Mutating a nanobody against a PqqD family protein

The surface covered by the nanobody consisted of a short strand, its flanking loops and the neighbouring helices, with nonpolar side chains lying among charged ones. It belonged to a PqqD family protein from a Clostridiales bacterium, and the sequence used may represent a single domain. All the structures described here, and every gain, loss or lack of effect, came from computation rather than measurement.

Target sequence: MKIKKGFVLRKVGGENIVVPVGEMSKSFHGMIKLNETGGFLWNFFLKEQSEEEAVAALLGEYEVSREEAERDVERFAEILRSNAFAE

Starting nanobody sequence: QVQLQESGGGLVQPGGSLRLSCAASGFTFGIYLMRWYRQAPGEEREFVAFILKGGMMENYADSVKGRFTISRDNGKNTLYLQMNSLKPEDTAVYFCVAKADGRPDSWGQGTQVTVSS

In silico complex, binder last:
């Protein structure tokens, strides 16, 4: 899974905000707010990565259970696919 | 089955604010995605905002960006929509929608928001 080109992630007032740029701004007319973990996963999927690799990355970075990390990654990935944010 | 009840709608002047609430009850186990939709008279239902469980990701329709804020209370299974700088075009019935794994979407009955001078 890899997030499409045409987004930028910026911290604005301590929040993680993803904004479409270039040609993507013609296709997508919103912004995406992410908490700390969401911002981490967003950056992780800017390169081609598996969901298993994302789980391992979360477990290495945050104090979360494996079960929680697996569910969070699965649901994050589903949202990326269903909104066509991923290649 | 999940039961959703919206509240907080009403009549407000342009530029005003309202805060909508949606309480989820019944079988709330596994709800991971909550959304707001709205429907103006004679129009189709329109997406407003979504929030993923734990606030990990949220997104807004372009028409409400910067004016509306979606949030949820994980402990109470309650969804909120803070609506600021309201405009007449925001007049609609607002619906709360919940999604759980392996189940169809559950919809509330809606709450009326009217923005008029």
């Amino acid at each position: 899974m890899k997030i499409k080109k045409g987004f930028v992630l910026r911290k604005v007032g301590g929040e993680n905000i993803v904004v479409p740029v270039g040609e993507m701004s013609k296709s997508f007319h919103g912004m995406i707010k992410l908490n700390e973990t969401g911002g981490f996963l967003w950056n992780f999927f800017l390169k081609e990565q598996s969901e298993e690799e994302a789980v391992a990355a979360l477990l290495g970075e945050y104090e979360v259970s494996r079960e929680e990390a697996e569910r969070d990654v699965e649901r994050f990935a589903e949202i990326l696919r269903s909104n066509a944010f991923a290649e | 089955q999940v039961q959703l009840q919206e509240s907080g709608g009403g009549l407000v002047q342009p530029g005003g604010s309202l805060r909508l609430s949606c309480a989820a009850s019944g079988f709330t186990f596994g709800i991971y995605l909550m959304r707001w939709y709205r429907q103006a008279p004679g129009e189709e239902r329109e997406f407003v905002a979504f929030i993923l469980k734990g606030g990990m990701m949220e997104n807004y329709a372009d028409s409400v960006k910067g004016r509306f804020t979606i949030s949820r209370d994980n402990g109470k299974n309650t969804l909120y929509l803070q609506m600021n700088s309201l405009k007449p075009e925001d007049t609609a019935v607002y619906f709360c929608v919940a999604k759980a794994d392996g189940r169809p979407d559950s919809w509330g009955q809606g709450t009326q928001v009217t923005v008029s001078s």

Residues are numbered sequentially along each chain, not by an antibody numbering scheme. In the starting model, the binder's CDR2 ran alongside the target strand, making backbone hydrogen bonds to target Lys33 and Asn35, while CDR1 and CDR3 reached the helix bearing target Arg75 and Ile79. Each trial was made on the best design so far, called the template, and compared with it.

Trial 1 introduced Asn59Val in CDR2, where the asparagine had only grazed target Phe28, Met31, Ile32 and Phe85. Once this mutation was made, the predicted interaction was strengthened, and the variant became the template. Valine packed against Phe28 and Ile32, and probably suited these nonpolar neighbours better than an amide did. Elsewhere, binder Lys53 gained a salt bridge to target Asp72 and binder Asp62 a backbone hydrogen bond to target His29, while binder Tyr32 and Asp101 lost their hold on target Arg75.

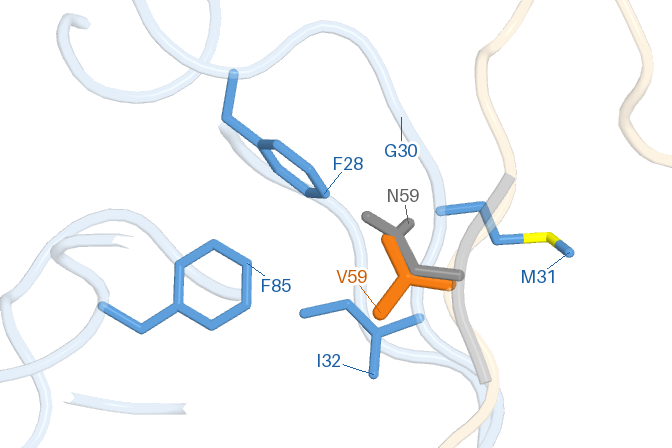
Asn59Val beside target Phe28, Met31, Ile32 and Phe85, with the old side chain in gray, the new one in orange and target residues in blue. These views use one predicted model apiece and draw its polar contacts as dashes; the text follows the consensus of the predictions, so the two can differ.

Trial 2 combined Phe50Leu and Lys53Ile in CDR2 with Asp101Asn in CDR3. Phe50 had packed against target Ile79 and Asn83. Lys53 had paired with target Asp72 but lay near the positive Arg71, and Asp101 lay near the negative target Glu78. Together the mutations seemed to help predicted binding, and all three were carried forward. The new side chains made only light contact, Leu50 with Asn83, and Ile53 and Asn101 with Arg75. Binder Tyr32 now packed against Arg75 and Glu78 and formed a hydrogen bond to the latter. Relief of like-charge repulsion may have contributed, but no single mutation could be credited.

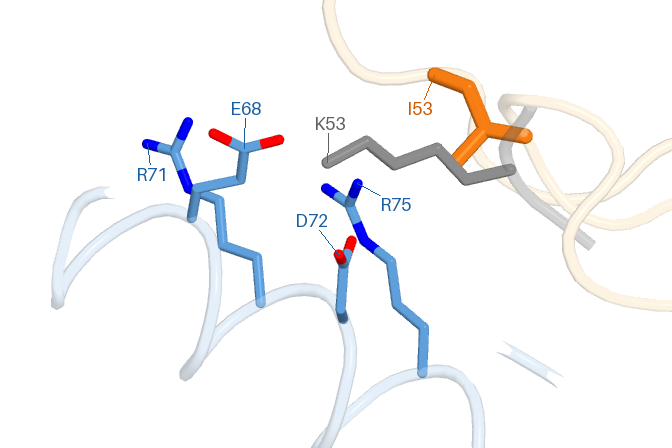
Lys53Ile beside target Glu68, Arg71, Asp72 and Arg75.

Trial 3 made the mutation Ile53Trp, replacing a side chain that just brushed target Arg75. In its presence, modelled binding appeared diminished, and the template was kept. The tryptophan found no stable partner. Although binder Leu50 and Met56 gained some packing, Tyr32 lost its contacts with target Arg75 and Glu78, suggesting that the large ring disturbed the seating of the neighbouring loop.

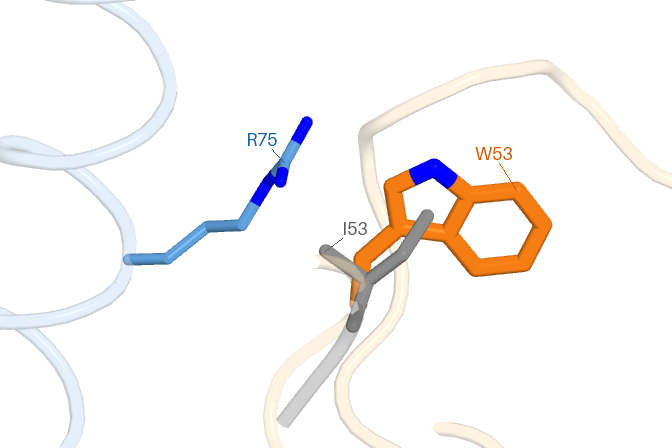
Ile53Trp beside target Arg75.

Trial 4 replaced the same lightly engaged isoleucine through Ile53Ser. The predicted interaction was undermined, and Ile53 stayed. Serine made only glancing contact with target Asp72 and Arg75, and binder Tyr32 again lost its contacts, despite added packing by Leu50, Leu52 and Met56. Since both a larger and a smaller residue had this effect, isoleucine may have served mainly to position its neighbours.

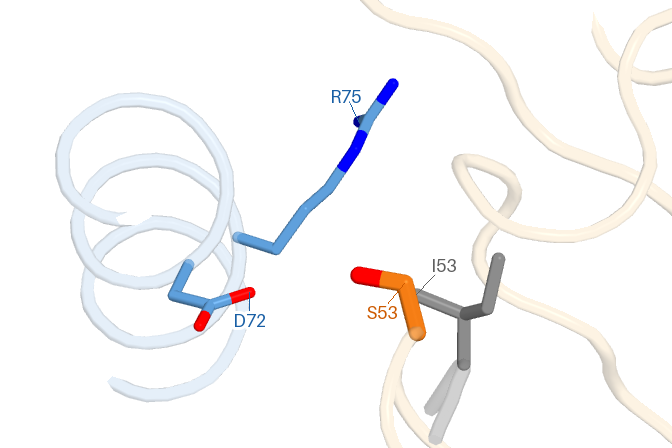
Ile53Ser beside target Asp72 and Arg75.

Trial 5 introduced Met57Gln in CDR2. The methionine had packed among target Ile32, Leu34, Phe76 and Ile79, spanning strand and helix. The mutation seemed to hurt predicted binding severely and was discarded. The variant could not be placed on the target with confidence, so its contacts were unknown. Glutamine is close to methionine in size, and the likely difficulty was burying a polar amide among hydrophobic side chains.

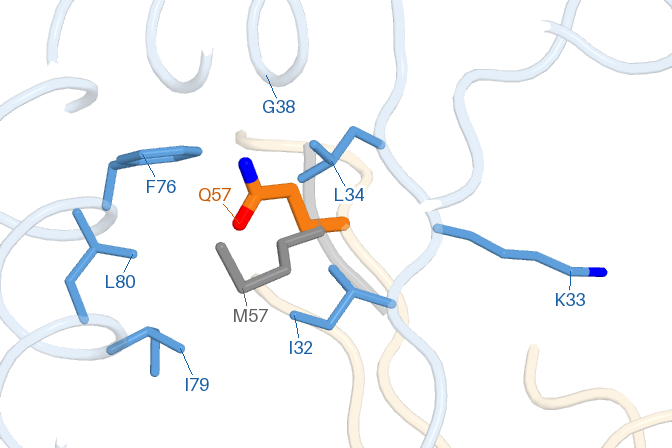
Met57Gln, with the variant laid onto the template's pose, among target residues including Ile32, Leu34, Phe76 and Ile79.

Trial 6 tested Met56His at the adjacent position, where methionine had packed against target Asp72 and Phe76 and shared a backbone hydrogen bond with Asn35. With histidine present, computed binding appeared greatly diminished, and Met56 was retained. Histidine kept the backbone bond, packed against Asp72 and formed a hydrogen bond to it, but no longer rested on Phe76. The new polar contact, even with gains at binder Leu50, Gly55 and Glu58, apparently could not replace a flexible nonpolar chain against the aromatic ring.

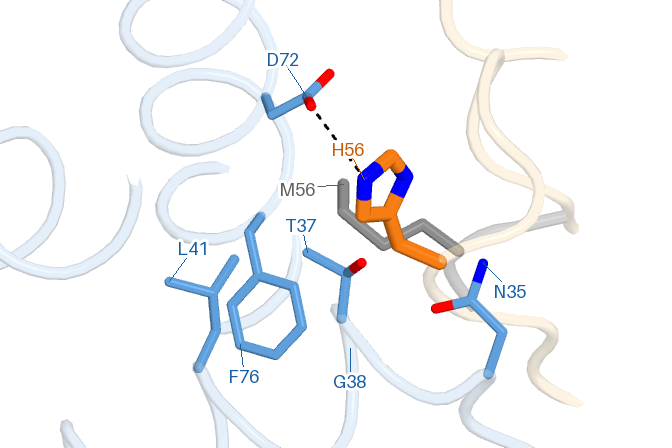
Met56His among target residues including Asn35, Asp72 and Phe76.

Trial 7 shortened a CDR2 side chain with Glu58Asp. The glutamate had packed against target Lys33 and was joined to it by a backbone hydrogen bond. Once the mutation was made, the modelled interaction was weakened, and the template stood. Aspartate kept the backbone bond but lost the packing. Binder Tyr32 also lost its hydrogen bond to target Glu78, while Gly55 and Met56 gained contacts with target Asn35. The charge was unchanged, so shorter reach or aspartate's poor fit to strand conformations may have been responsible.

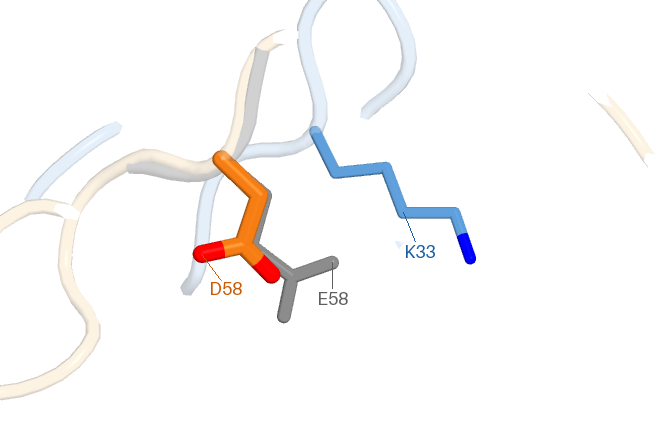
Glu58Asp beside target Lys33.

Trial 8 introduced Leu50Val, where the leucine had only skimmed target Asn83. This seemed to hurt predicted binding badly, and Leu50 remained. Valine packed against target Ile79, binder Met56 reached target Gly38, and binder Asn101 formed a hydrogen bond to target Glu74. However, Tyr32 came away from target Arg75 and Glu78. The shorter, branched side chain may have shifted how the binder sat, although the contacts did not account for so large a loss.

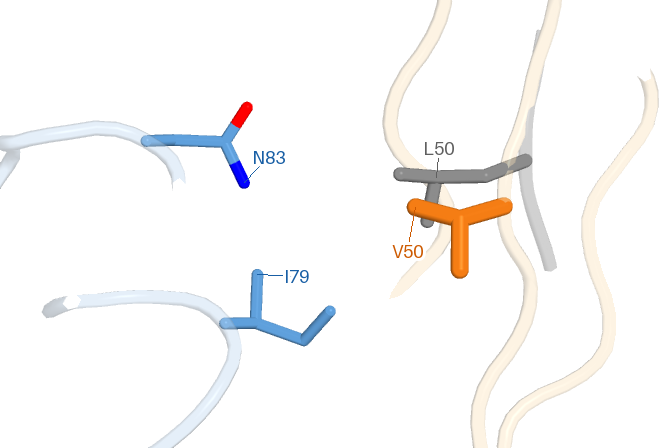
Leu50Val beside target Ile79 and Asn83.

Trial 9 made Leu52Phe in CDR2, at a leucine that lay against target Arg75 and Ile79. In the presence of phenylalanine, predicted binding appeared sharply diminished, and the mutation was dropped. The ring packed against the same residues, and binder Ile53 and Met56 gained contacts, but Tyr32 again lost Arg75 and Glu78. The extra bulk probably crowded a stretch of helix that leucine and tyrosine had been able to share.

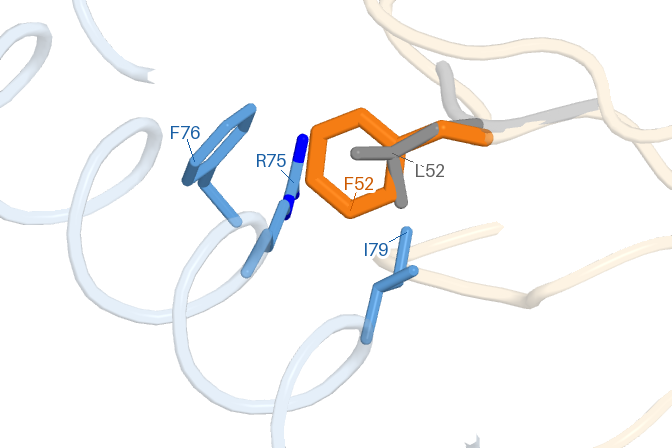
Leu52Phe beside target Arg75, Phe76 and Ile79.

Trial 10 introduced Val59Glu, replacing the valine that packed against target Phe28 and Ile32. The computed interaction was strongly undermined, and Val59 was kept. Glutamate still touched both residues and added a hydrogen bond to target Asn83, while binder Gly55 and Met56 also gained contacts. The cost of holding a charge in largely nonpolar surroundings probably outweighed these additions.

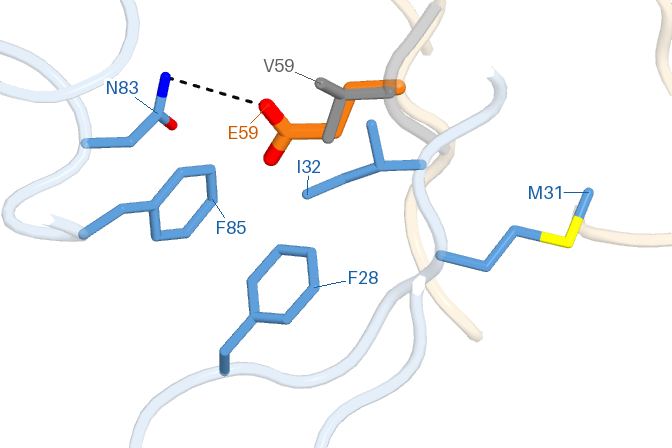
Val59Glu among target Phe28, Met31, Ile32, Asn83 and Phe85.

Trial 11 tested Gly55Asn in CDR2, where the glycine had made only faint contact with target Asn35. The mutation seemed not to matter for predicted binding and was not adopted. The new residue formed a hydrogen bond to Asn35 through its backbone, and binder Glu58 gained a salt bridge to target Lys33. Glycine had made the same bond in other variants, so the added side chain apparently offered little.

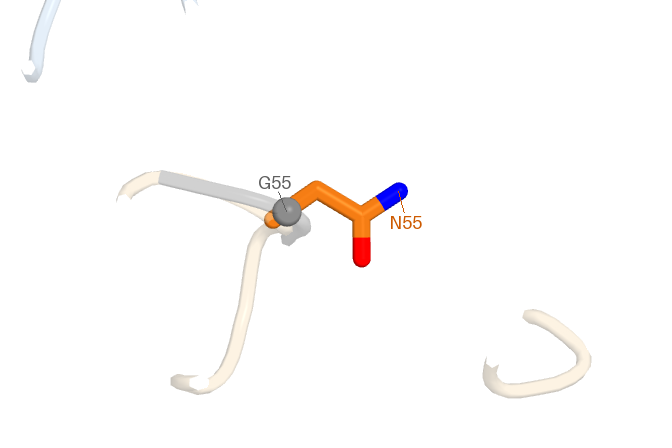
Gly55Asn, with no target residue close enough to be drawn.

Trial 12 introduced Tyr32Trp in CDR1. The tyrosine had packed against target Arg75 and Glu78, with a hydrogen bond to Glu78. With tryptophan present, modelled binding appeared enhanced, and this variant became the template. The hydrogen bond was gone, but the indole kept the packing and extended it to target Ile79, and the backbone of binder Gly55 bonded to target Asn35. The broader ring probably covered more of the helix, including the nonpolar stems of its charged side chains.

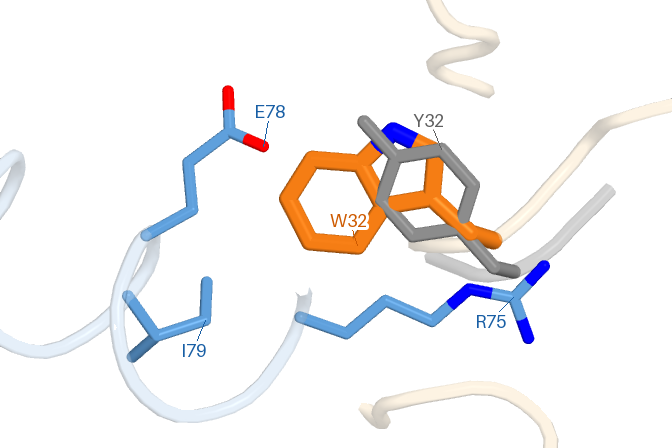
Tyr32Trp beside target Arg75, Glu78 and Ile79.

Trial 13 made Trp32Glu, exchanging the ring that covered target Arg75, Glu78 and Ile79 for an acid. Once this was done, the predicted interaction was weakened, and Trp32 was retained. Glutamate only grazed Arg75 and formed no salt bridge, although binder Met56 gained packing against target Asn35. The site appeared to favor aromatic surface, and nearby Glu78 may also have repelled the new charge.

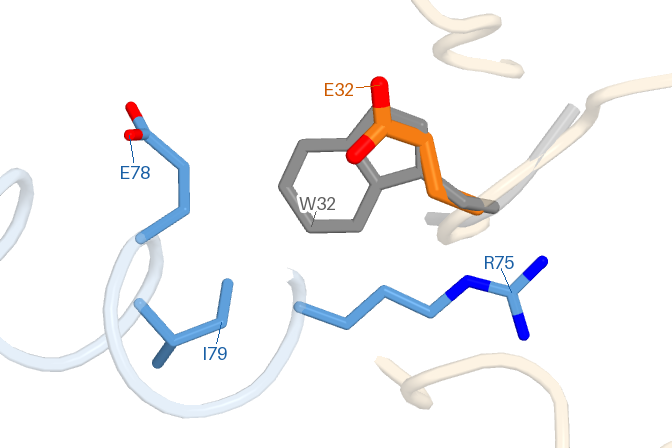
Trp32Glu beside target Arg75, Glu78 and Ile79.

Trial 14 restored a starting residue through Val59Asn, at the valine resting on target Phe28 and Ile32. The reversion seemed to hurt computed binding greatly and was set aside. Asparagine packed against Ile32 but not Phe28, and binder Met56 again gained contact with target Asn35. The result agreed with trial 1, suggesting that the preference for a nonpolar residue had persisted through the intervening mutations.

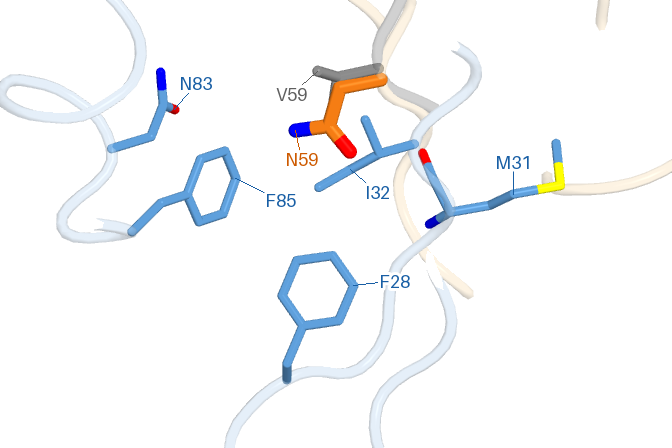
Val59Asn among target Phe28, Met31, Ile32, Asn83 and Phe85.

Trial 15 introduced Glu58Ile. In this template the glutamate made both a backbone hydrogen bond and a salt bridge with target Lys33. In the presence of isoleucine, predicted binding appeared essentially unaffected, and the template was left unchanged. Only the backbone bond remained, so the salt bridge seemed dispensable. Aspartate had kept that same bond yet fared worse, a difference the contacts did not explain. Isoleucine's greater preference for strand conformations was one possible reason.

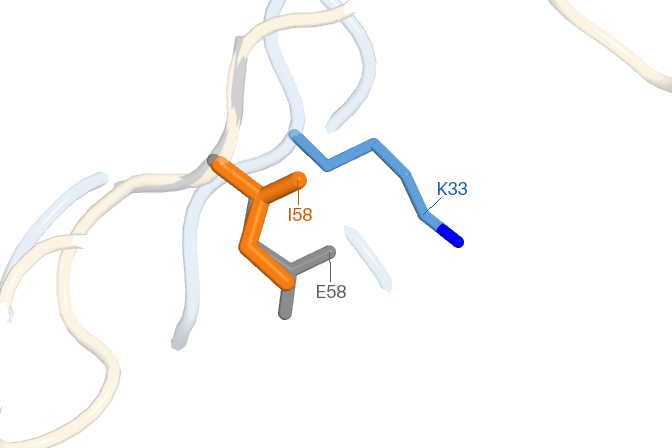
Glu58Ile beside target Lys33.

Trial 16 tested Val59Thr, putting a hydroxyl in place of a methyl group on the side chain that packed against target Phe28 and Ile32. The modelled interaction was strongly undermined, and valine stayed. Threonine held on to Phe28 but lost Ile32. Because the two residues have nearly the same shape, polarity was the likely cause, as it had been with glutamate and asparagine.

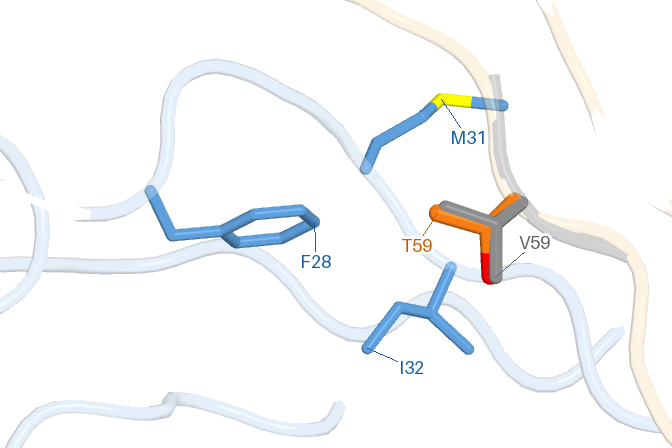
Val59Thr beside target Phe28, Met31 and Ile32.

The best design overall was that of trial 12, carrying Tyr32Trp, Phe50Leu, Lys53Ile, Asn59Val and Asp101Asn. It was predicted to bind far better than the starting nanobody, and its interface was modelled with confidence.

Final nanobody sequence: QVQLQESGGGLVQPGGSLRLSCAASGFTFGIWLMRWYRQAPGEEREFVALILIGGMMEVYADSVKGRFTISRDNGKNTLYLQMNSLKPEDTAVYFCVAKANGRPDSWGQGTQVTVSS

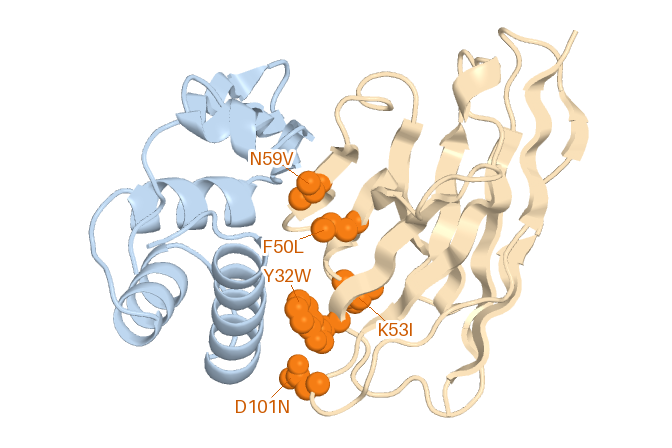
The whole final complex, with the target in pale blue, the binder in pale orange and the side chains that differ from the start as orange spheres.

The predictions favored a binder that paired its backbone with the target strand and placed well-fitted nonpolar side chains beside it. Binder Met56, Glu58, Tyr60 and Asp62 made backbone hydrogen bonds to target Asn35, Lys33, Met31 and His29, respectively. The preferred side chains were methionine at binder position 56 against target Phe76, methionine at 57 among target Ile32, Leu34, Phe76 and Ile79, and valine at 59 against target Phe28 and Ile32. On the helix bearing Arg75, Glu78 and Ile79, the models favored a broad aromatic ring at binder position 32, supported by medium-sized aliphatic residues: leucine at 50 and 52 and isoleucine at 53. Position 55 tolerated asparagine, and 58 accepted isoleucine but fared worse with aspartate. The changes to avoid, by these predictions, were polar or charged residues at 56, 57 and 59, an acid at 32, and size changes at 50, 52 or 53 that drew the aromatic ring off the helix, even when they added contacts elsewhere.